# A minibinder against an NADPH-dependent FMN reductase-like protein

The target, an NADPH-dependent FMN reductase-like domain-containing protein from Pleocyemata (possibly one domain of it): MSGLRFLVFLGSTREGRQGENVAKCVIKNLQAKNHQVELIDPLTLGGDGHVHQPLQFRRDPSQVPEWMTTTNEKIKNSDALVVVTSEYNCGIPPALTSTMDQFPPASYRHKPCGIVSYSMGPFGGIRAAALARPFLSELGMISIPKVCVIPQVMGKFNGDGECLDDRVKENMTKFLEEMEWYGSAISSKIKTDGPPS

The starting binder, 88 residues long: SQDRNSPEFQRQAYSDFVDILIIAKFWKNGYLDKKDMLYFAKAMKEYMTDDEMEELLRLARNEDHDEVIEFLENLARGYGVDIDADDL

Here is the predicted structure of the unmutated complex.
């Protein structure tokens, strides 16, 4: 497959967040396959973390903060998205929804997306994963069937994005292969025929 | 040891059971594969007590969830899933 442009969204802002290391692993694996990968991190994104007015409702272009314009262009130009989410809030973390709700559904529309969920306990953030599908679908995306679920995340990743657990490594590899398959198929179709509407 | 009649134990067991139902649904829908289920089995075996596992099995039997019942019975016995052959 030729190189694709991926965006990876972090869903947690809690101190000591394991999602940062999980996201680094996703990025590293995709980069090793010659994809362009950018991280959208709520802690460094810009703004105050609240949805005051989404980009599509801002009438004066000169008053739009650069972080919104820049991030929206990254979304529009991406081929595929990956969300990395925890279960600490019994669902989709507020930071993930606040980040993604800043931008119009039109920027996400028709793009494949994948869900990576993790937890400290044995269930891998499965509730968050289940809730993420309708949320991503409402933004106009197509969540791929494979979900990358990571139980007992503590100690399975280091700070350099290296996965230290062979089972997590294998699961991640299979997930990203599916992401590549859908990403290349949909990107190729859009390039050939344009989007469905 | 745990007090299986305590409201705290029962609330946690019910919450855990809901997570397992979602996992089973994902498996049935093809969102998870056999290796994912083996990974869950390993994580649950390392995390949960025998009392917790027995309560989950009781809940699964009351709801007649055949795949969940089989999964939990194998896990509670500590055997019946070959994790090493698929994980290495």
């Amino acid at each position: 497959m030729s190189g694709l442009r991926f965006l990876v969204f972090l869903g947690s802002t809690r101190e000591g967040r394991q999602g940062e290391n999980v996201a680094k692993c996703v990025i590293k694996n995709l980069q090793a396959k010659n994809h362009q990968v950018e991280l959208i991190d709520p802690l460094t994104l810009g703004g105050d973390g609240h949805v005051h007015q989404p980009l599509q409702f801002r009438r004066d272009p000169s008053q739009v903060p650069e972080w919104m314009t820049t991030t929206n262009e990254k979304i529009k130009n991406s081929d595929a998205l990956v969300v990395v989410t925890s279960e600490y809030n019994c669902g989709i973390p507020p930071a993930l929804t606040s980040t993604m709700d800043q931008f119009p559904p039109a920027s996400y529309r028709h793009k494949p997306c994948g869900i990576v969920s993790y937890s400290m306990g044995p269930f891998g953030g499965i509730r968050a994963a289940a809730l993420a599908r309708p949320f991503l679908s409402e933004l106009g995306m197509i969540s791929i069937p494979k979900v990358c679920v990571i139980p007992q995340v503590m100690g399975k990743f280091n700070g350099d994005g290296e996965c230290l657990d062979d089972r997590v490594k294998e699961n991640m590899t299979k997930f990203l292969e599916e992401m590549e398959w859908y990403g290349s198929a949909i990107s190729s179709k859009i390039k050939t025929d344009g989007p469905p509407s | 040891s745990q007090d299986r009649n305590s409201p705290e134990f029962q609330r946690q067991a019910y919450s855990d059971f809901v997570d397992i139902l979602i996992i089973a649904k994902f498996w049935k829908n093809g969102y998870l594969d056999k290796k994912d289920m083996l990974y869950f089995a390993k994580a649950m075996k390392e995390y949960m007590t025998d009392d917790e596992m027995e309560e989950l099995l009781r809940l699964a039997r009351n709801e007649d969830h055949d795949e969940v019942i089989e999964f939990l019975e194998n896990l509670a016995r500590g055997y019946g899933v070959d994790i090493d052959a698929d994980d290495l």

The binder's first helix lay against target F123 and the helix bearing I126 and R127. The following loop ran alongside target P145 to V147, and the second helix reached from target P122 and P151 to a polar edge around R167, E170 and N171.

All complexes were modelled, so structures and binding outcomes alike are predictions rather than measurements. Each step applied script-chosen substitutions to the baseline, the best design up to that point.

## The two interface helices

With D19→F + E46→Y, the binder's predicted hold on the target loosened. Binder D19 had formed a salt bridge with target R127 while resting against F123 and I126, whereas binder E46 only grazed target Q152. The variant could not be placed reliably. Losing the salt bridge was a plausible cause, though the two substitutions were not separated.

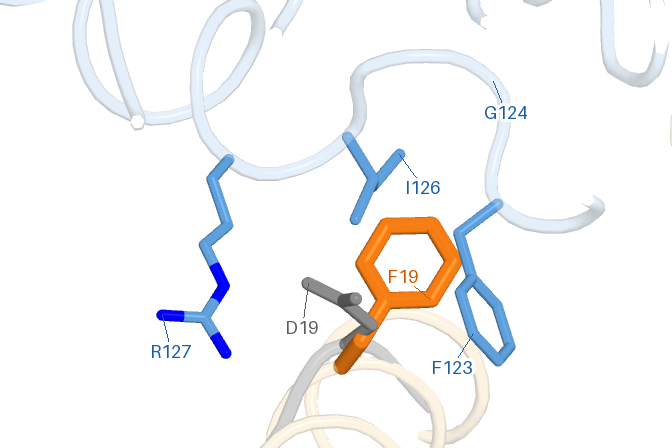
D19→F overlaid on the earlier pose, with the old side chain gray, the new one orange, and target F123, G124, I126 and R127 blue. Here and below, any dashes link polar atoms that lie close in one sampled model; the text follows the consensus of the predictions, so the two can differ.

As for E46→D, the binder ended up with about the same predicted binding, and the baseline stayed. The shorter acid brushed target Q152 just as glutamate had, which suggested that little depended on its reach.

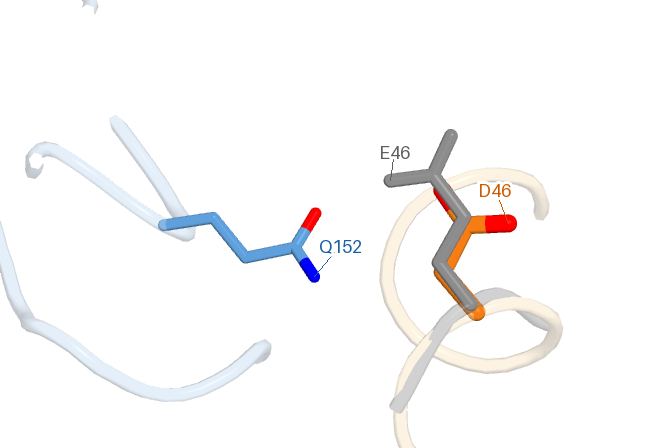
E46→D beside target Q152.

In the D19→L + I22→V + Y39→S variant, interaction with the target was predicted to be disfavoured, and no dependable binding mode emerged. Leucine removed the charge that paired with target R127, and valine shortened a side chain lying on I126 and R127. Serine gave up a ring that had touched target P151, R167 and V168 and hydrogen-bonded to K156. Any of these losses could have mattered.

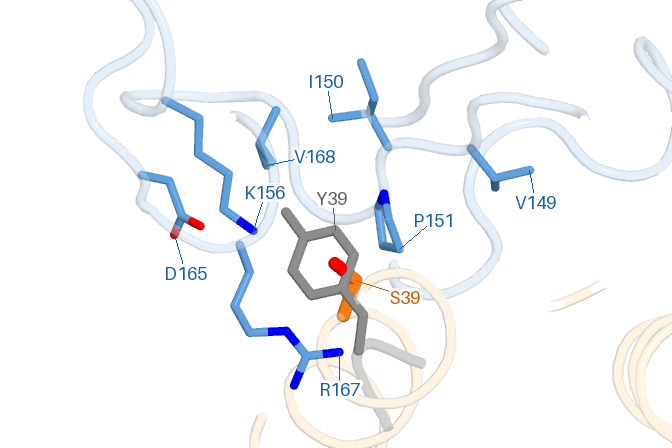
Y39→S overlaid on the earlier pose, near target P151, K156, R167 and V168.

The computed binding call for R4→D + S15→D + A43→E was a loss, with the binder's placement uncertain. Binder R4 had no lasting contact, but S15 had hydrogen-bonded to target R127, and A43 had sat against target P122 and P151. A long, charged glutamate may fit poorly against two prolines, although it was never tried alone.

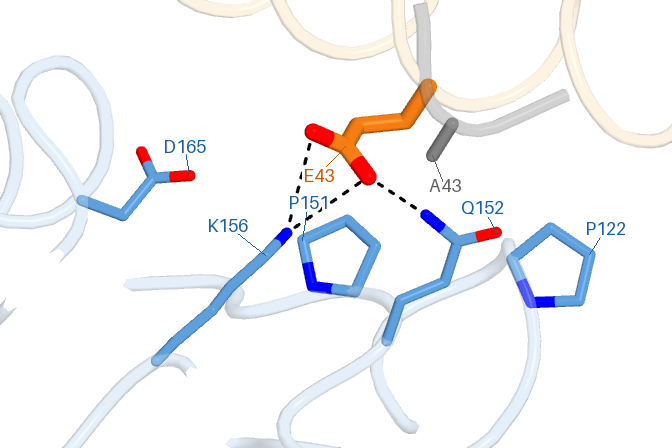
A43→E with target P122, P151, Q152, K156 and D165.

## The connecting loop and its flanking helices

Engineered into the baseline, Y31→W tightened predicted binding and was carried forward. Like tyrosine, tryptophan lay against target R133 and P145 and kept a main-chain hydrogen bond with V147. Since the partners were unchanged, the larger indole probably covered the arginine and proline more fully.

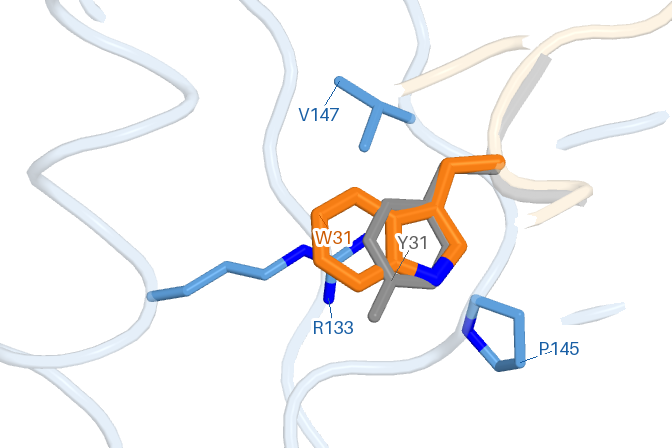
Y31→W with target R133, P145 and V147.

Variant D19→A + F26→Y + M48→V behaved in the model as a compromised binder, without a convincing pose. Binder F26 had occupied a nonpolar patch of target I126, A129, A130 and V147, where an added hydroxyl might be costly to bury. However, the salt bridge to target R127 was also removed, so the blame could not be assigned. Binder M48 had only skimmed target F123.

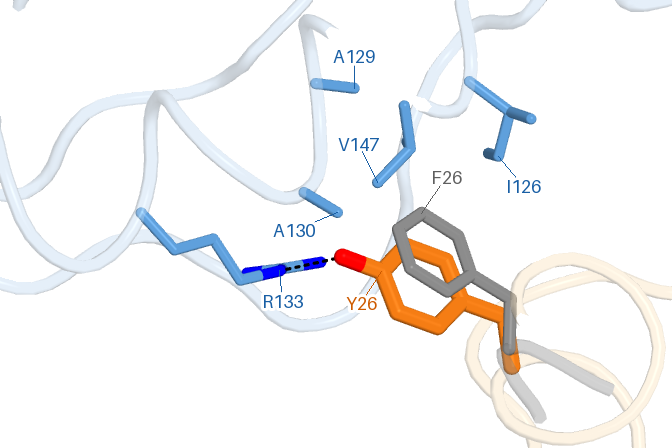
F26→Y among target I126, A129, A130, R133 and V147.

With L38→K + Y47→L + R58→E, the modelled hold tightened, and all three joined the baseline. Binder positions 38 and 58 had no persistent target contact before or after, and L47 gave up tyrosine's contact with target G121 and P122.

Elsewhere, binder D36 gained a salt bridge to target R167, and Y39 gained a hydrogen bond to target Q152 while leaving V168. Binder D19 and I22 lost their packing against target R127. The benefit may have come from a small resettling of the interface, with no single substitution identifiable as the cause.

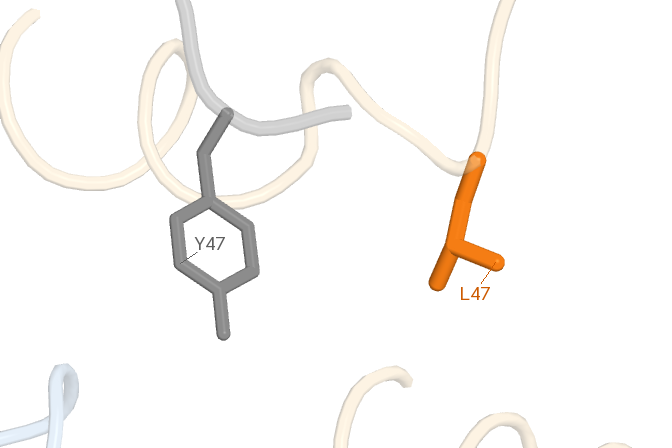
Y47→L, with the old binder overlaid on the new pose and no target residue near enough to draw.

As for V18→A + I23→W + G30→S, the binder ended up with far worse predicted binding. Binder W23 kept isoleucine's contacts with target F123 and I126, reached V149 and hydrogen-bonded to the F123 backbone. Binder A18 nearly lost touch with target R127, although I22 regained it, and position 30 still only grazed target P145. The new contacts did not explain the result; perhaps the indole crowded the interface, or the valine was missed.

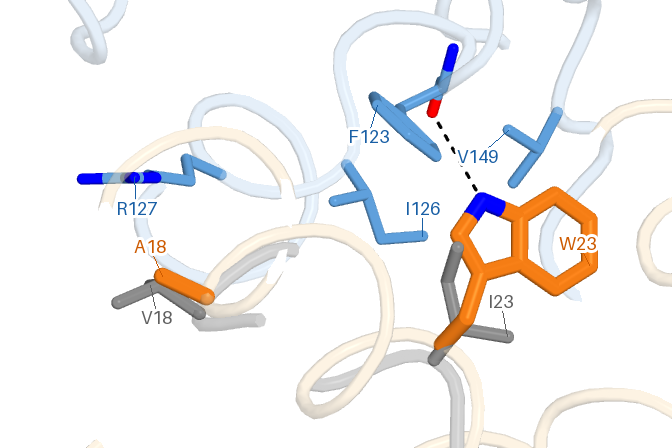
I23→W and V18→A with target F123, I126, R127 and V149.

Under D16→K + I23→T + D36→Y, the computed interaction was strongly disfavoured, and the complex was poorly defined. Binder D36 had formed salt bridges with target K146 and R167 and a hydrogen bond with N171, a network that neutral tyrosine could not reproduce. Lysine also reversed a charge beside target F123, and threonine made a side chain facing F123 and I126 smaller and more polar.

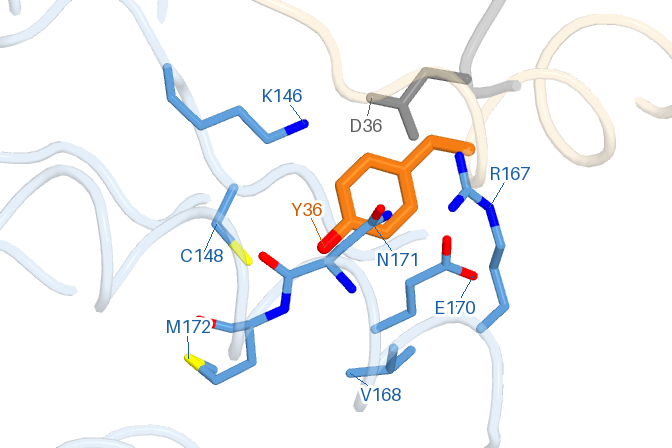
D36→Y overlaid on the earlier pose, near target K146, R167, E170 and N171.

## An outlying loop and the aromatic contacts

The predicted binding call for D64→Q was a large loss, leaving no trustworthy pose. Binder D64 sat in a loop with no sustained target contact, so the interface offered no explanation. The aspartate may have supported the binder's own fold or its overall charge.

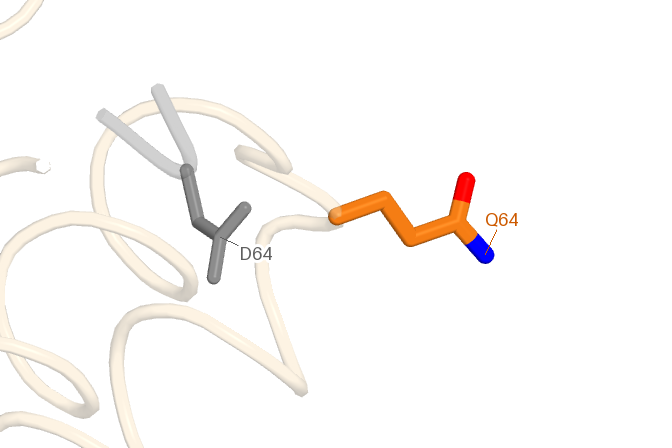
D64→Q overlaid on the earlier pose, with no target residue close enough to show.

Introduced into the baseline, W31→Y + K38→L loosened modelled binding. Both restored starting residues. Binder Y31 kept the same contacts with target R133, P145 and V147, position 38 stayed off the target, and binder A43 picked up target F123. The loss fitted the earlier advantage of the larger ring at 31.

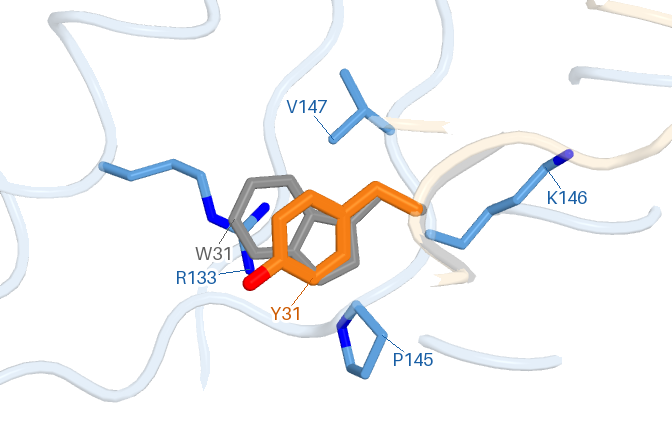
W31→Y with target R133, P145, K146 and V147.

Variant F26→Q was predicted to be a severely compromised binder, and its position on the target was unresolved. This step isolated the phenyl ring that had rested on target I126, A129, A130 and V147. Those side chains offer an amide no hydrogen-bonding partners, so the patch most likely needed hydrophobic cover.

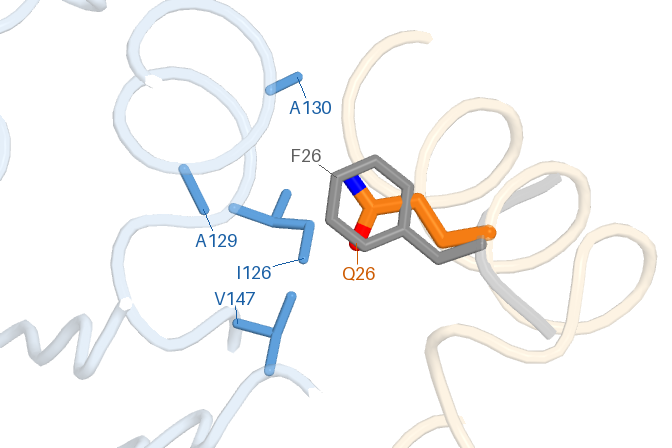
F26→Q with target I126, A129, A130 and V147.

With W31→V + Y39→N, the computed hold loosened greatly. Binder V31 touched target K146 and V147 but lost R133, P145 and the main-chain hydrogen bond. Binder N39 kept neither of tyrosine's contacts, with target P151 and Q152. In addition, binder D36 lost its salt bridge to target K146, and K35 came near the like charge of target R167. Removing both rings seemed to unsettle the neighbouring polar contacts too.

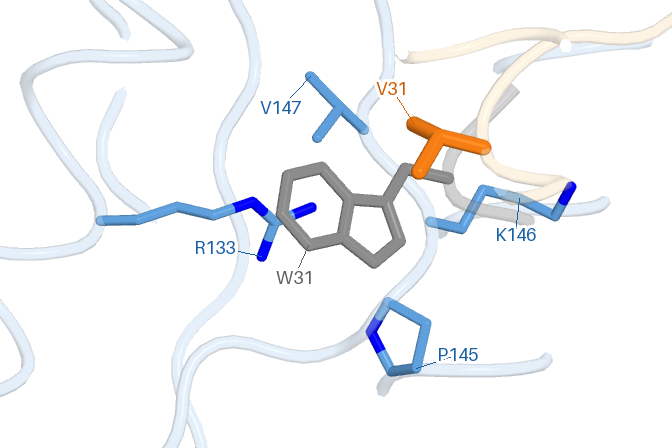
W31→V with target R133, P145, K146 and V147.

As for W31→Y alone, the binder ended up binding far worse in the prediction. Its contacts with target R133, P145 and V147 persisted, again pointing to ring size. The drop exceeded the one seen when K38→L came with it, which the contacts did not clearly explain, but which argued against crediting K38 for the earlier gain.

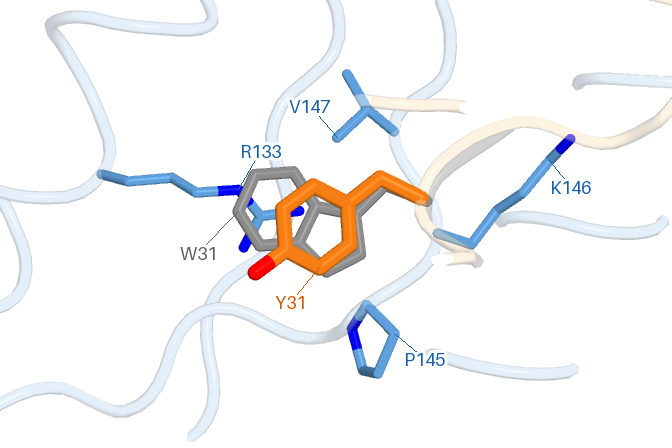
The single substitution W31→Y beside target R133, P145, K146 and V147.

## Charged contacts, the hydrophobic centre and the periphery

In the D16→G + K35→I + Y39→V variant, interaction was predicted to be heavily disfavoured, with no reliable arrangement of the two chains. Isoleucine could not keep binder K35's salt bridge to target E170, and valine lacked the ring and hydroxyl of Y39, which had met target P151 and Q152. Glycine removed a side chain from target F123 and may also have destabilised the first helix.

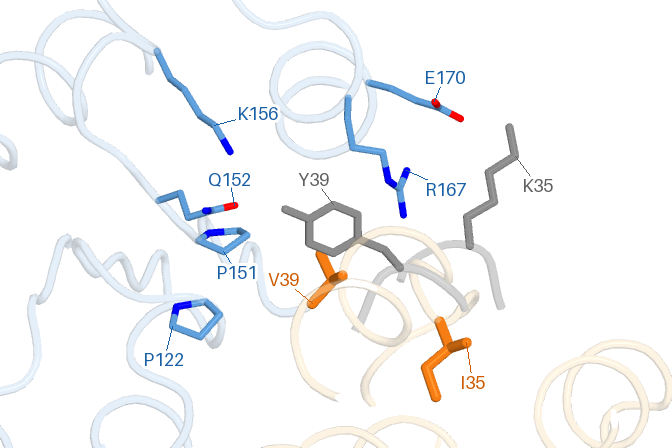
Y39→V and K35→I overlaid on the earlier pose, near target P151, Q152, R167 and E170.

The modelled binding call for D19→E was a large loss, and the binder could not be positioned with confidence. Aspartate had paired with target R127 while tucked against F123 and I126. Glutamate kept the charge, so the extra methylene presumably spoiled the fit, or brought the acid too near target E87. Charge alone was apparently insufficient here.

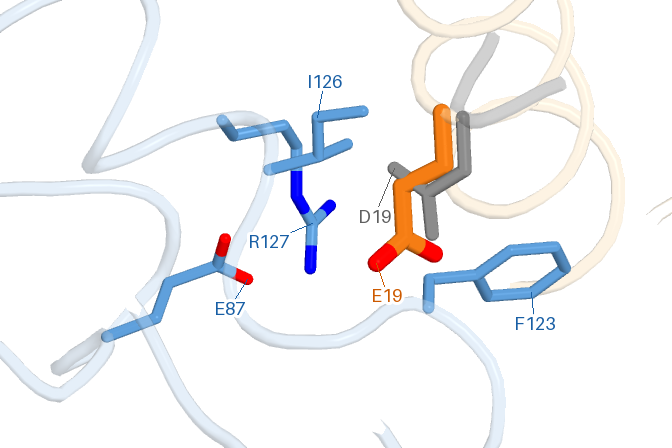
D19→E with target E87, F123, I126 and R127.

Built into the baseline, I23→L + D36→T + F40→V sharply loosened predicted binding and left the pose in doubt. Binder F40 had spanned target F123, V149 and P151, a surface probably too broad for valine. Threonine removed the charge facing target K146 and R167, and leucine changed the shape presented to F123 and I126. Their separate costs remained unknown.

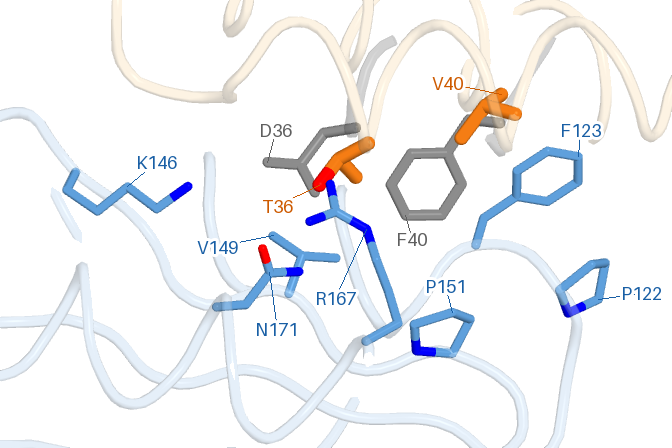
F40→V and D36→T overlaid on the earlier pose, near target F123, K146, V149, P151, R167 and N171.

Variant R61→E + V81→L behaved in the model as a greatly improved binder, and both were kept. Neither binder position 61, in the third helix, nor 81, in a loop, steadily touched the target before or after. Binder A43 gained contact with target F123 and Y39 lost its hydrogen bond to target Q152, hardly enough to explain the gain. Better internal packing, or a more negative binder facing a site rich in basic residues, may have contributed.

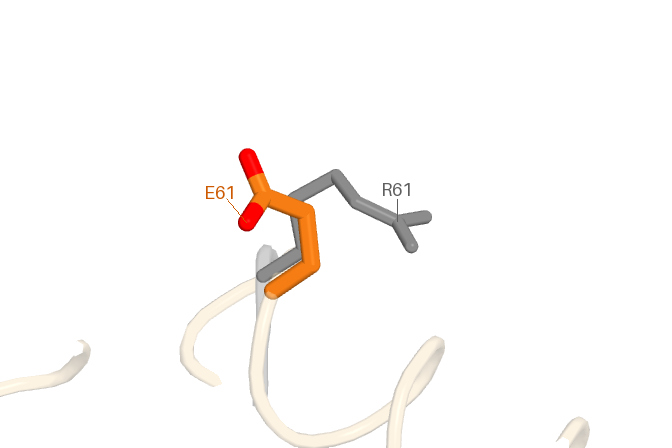
R61→E, with no target residue within drawing range.

## The whole interface

The best design carried Y31→W + L38→K + Y47→L + R58→E + R61→E + V81→L. It had a confidently modelled interface and was predicted to bind far better than the starting binder.

Its sequence: SQDRNSPEFQRQAYSDFVDILIIAKFWKNGWLDKKDMKYFAKAMKELMTDDEMEELLELAENEDHDEVIEFLENLARGYGLDIDADDL

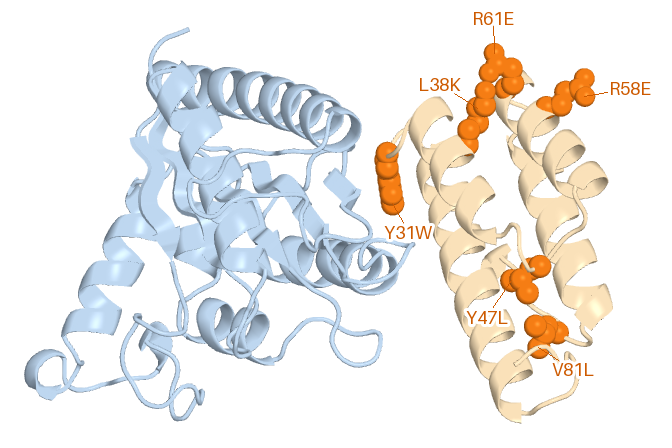
The final complex, with the target pale blue, the binder pale orange, and side chains that differ from the start as orange spheres.

The predictions favoured a hydrophobic face over target F123 and I126, supplied by binder I20, I22, I23, F40, A43 and M44, with F40 extending to target V149 and P151. Single substitutions gave the clearest preferences: phenylalanine over glutamine at 26, on the patch around target A129 and A130; tryptophan over tyrosine at 31, against target R133 and P145 with its backbone bonded to V147; and aspartate over glutamate at 19, paired with target R127.

Around that centre, the favoured design kept binder S15 hydrogen-bonded to target R127, Y39 against target P151 and R167, and D33, K35 and D36 meeting target K174, E170 and N171, respectively. Support for these was less direct, since they were changed only in combination or, for D33, not at all.

The predictions argued against shrinking the interface aromatics, putting polar groups on the hydrophobic face, or replacing D19. They also favoured keeping binder D64, and both combinations that turned a third-helix arginine into glutamate improved predicted binding, so positions away from the target should not be assumed free to change.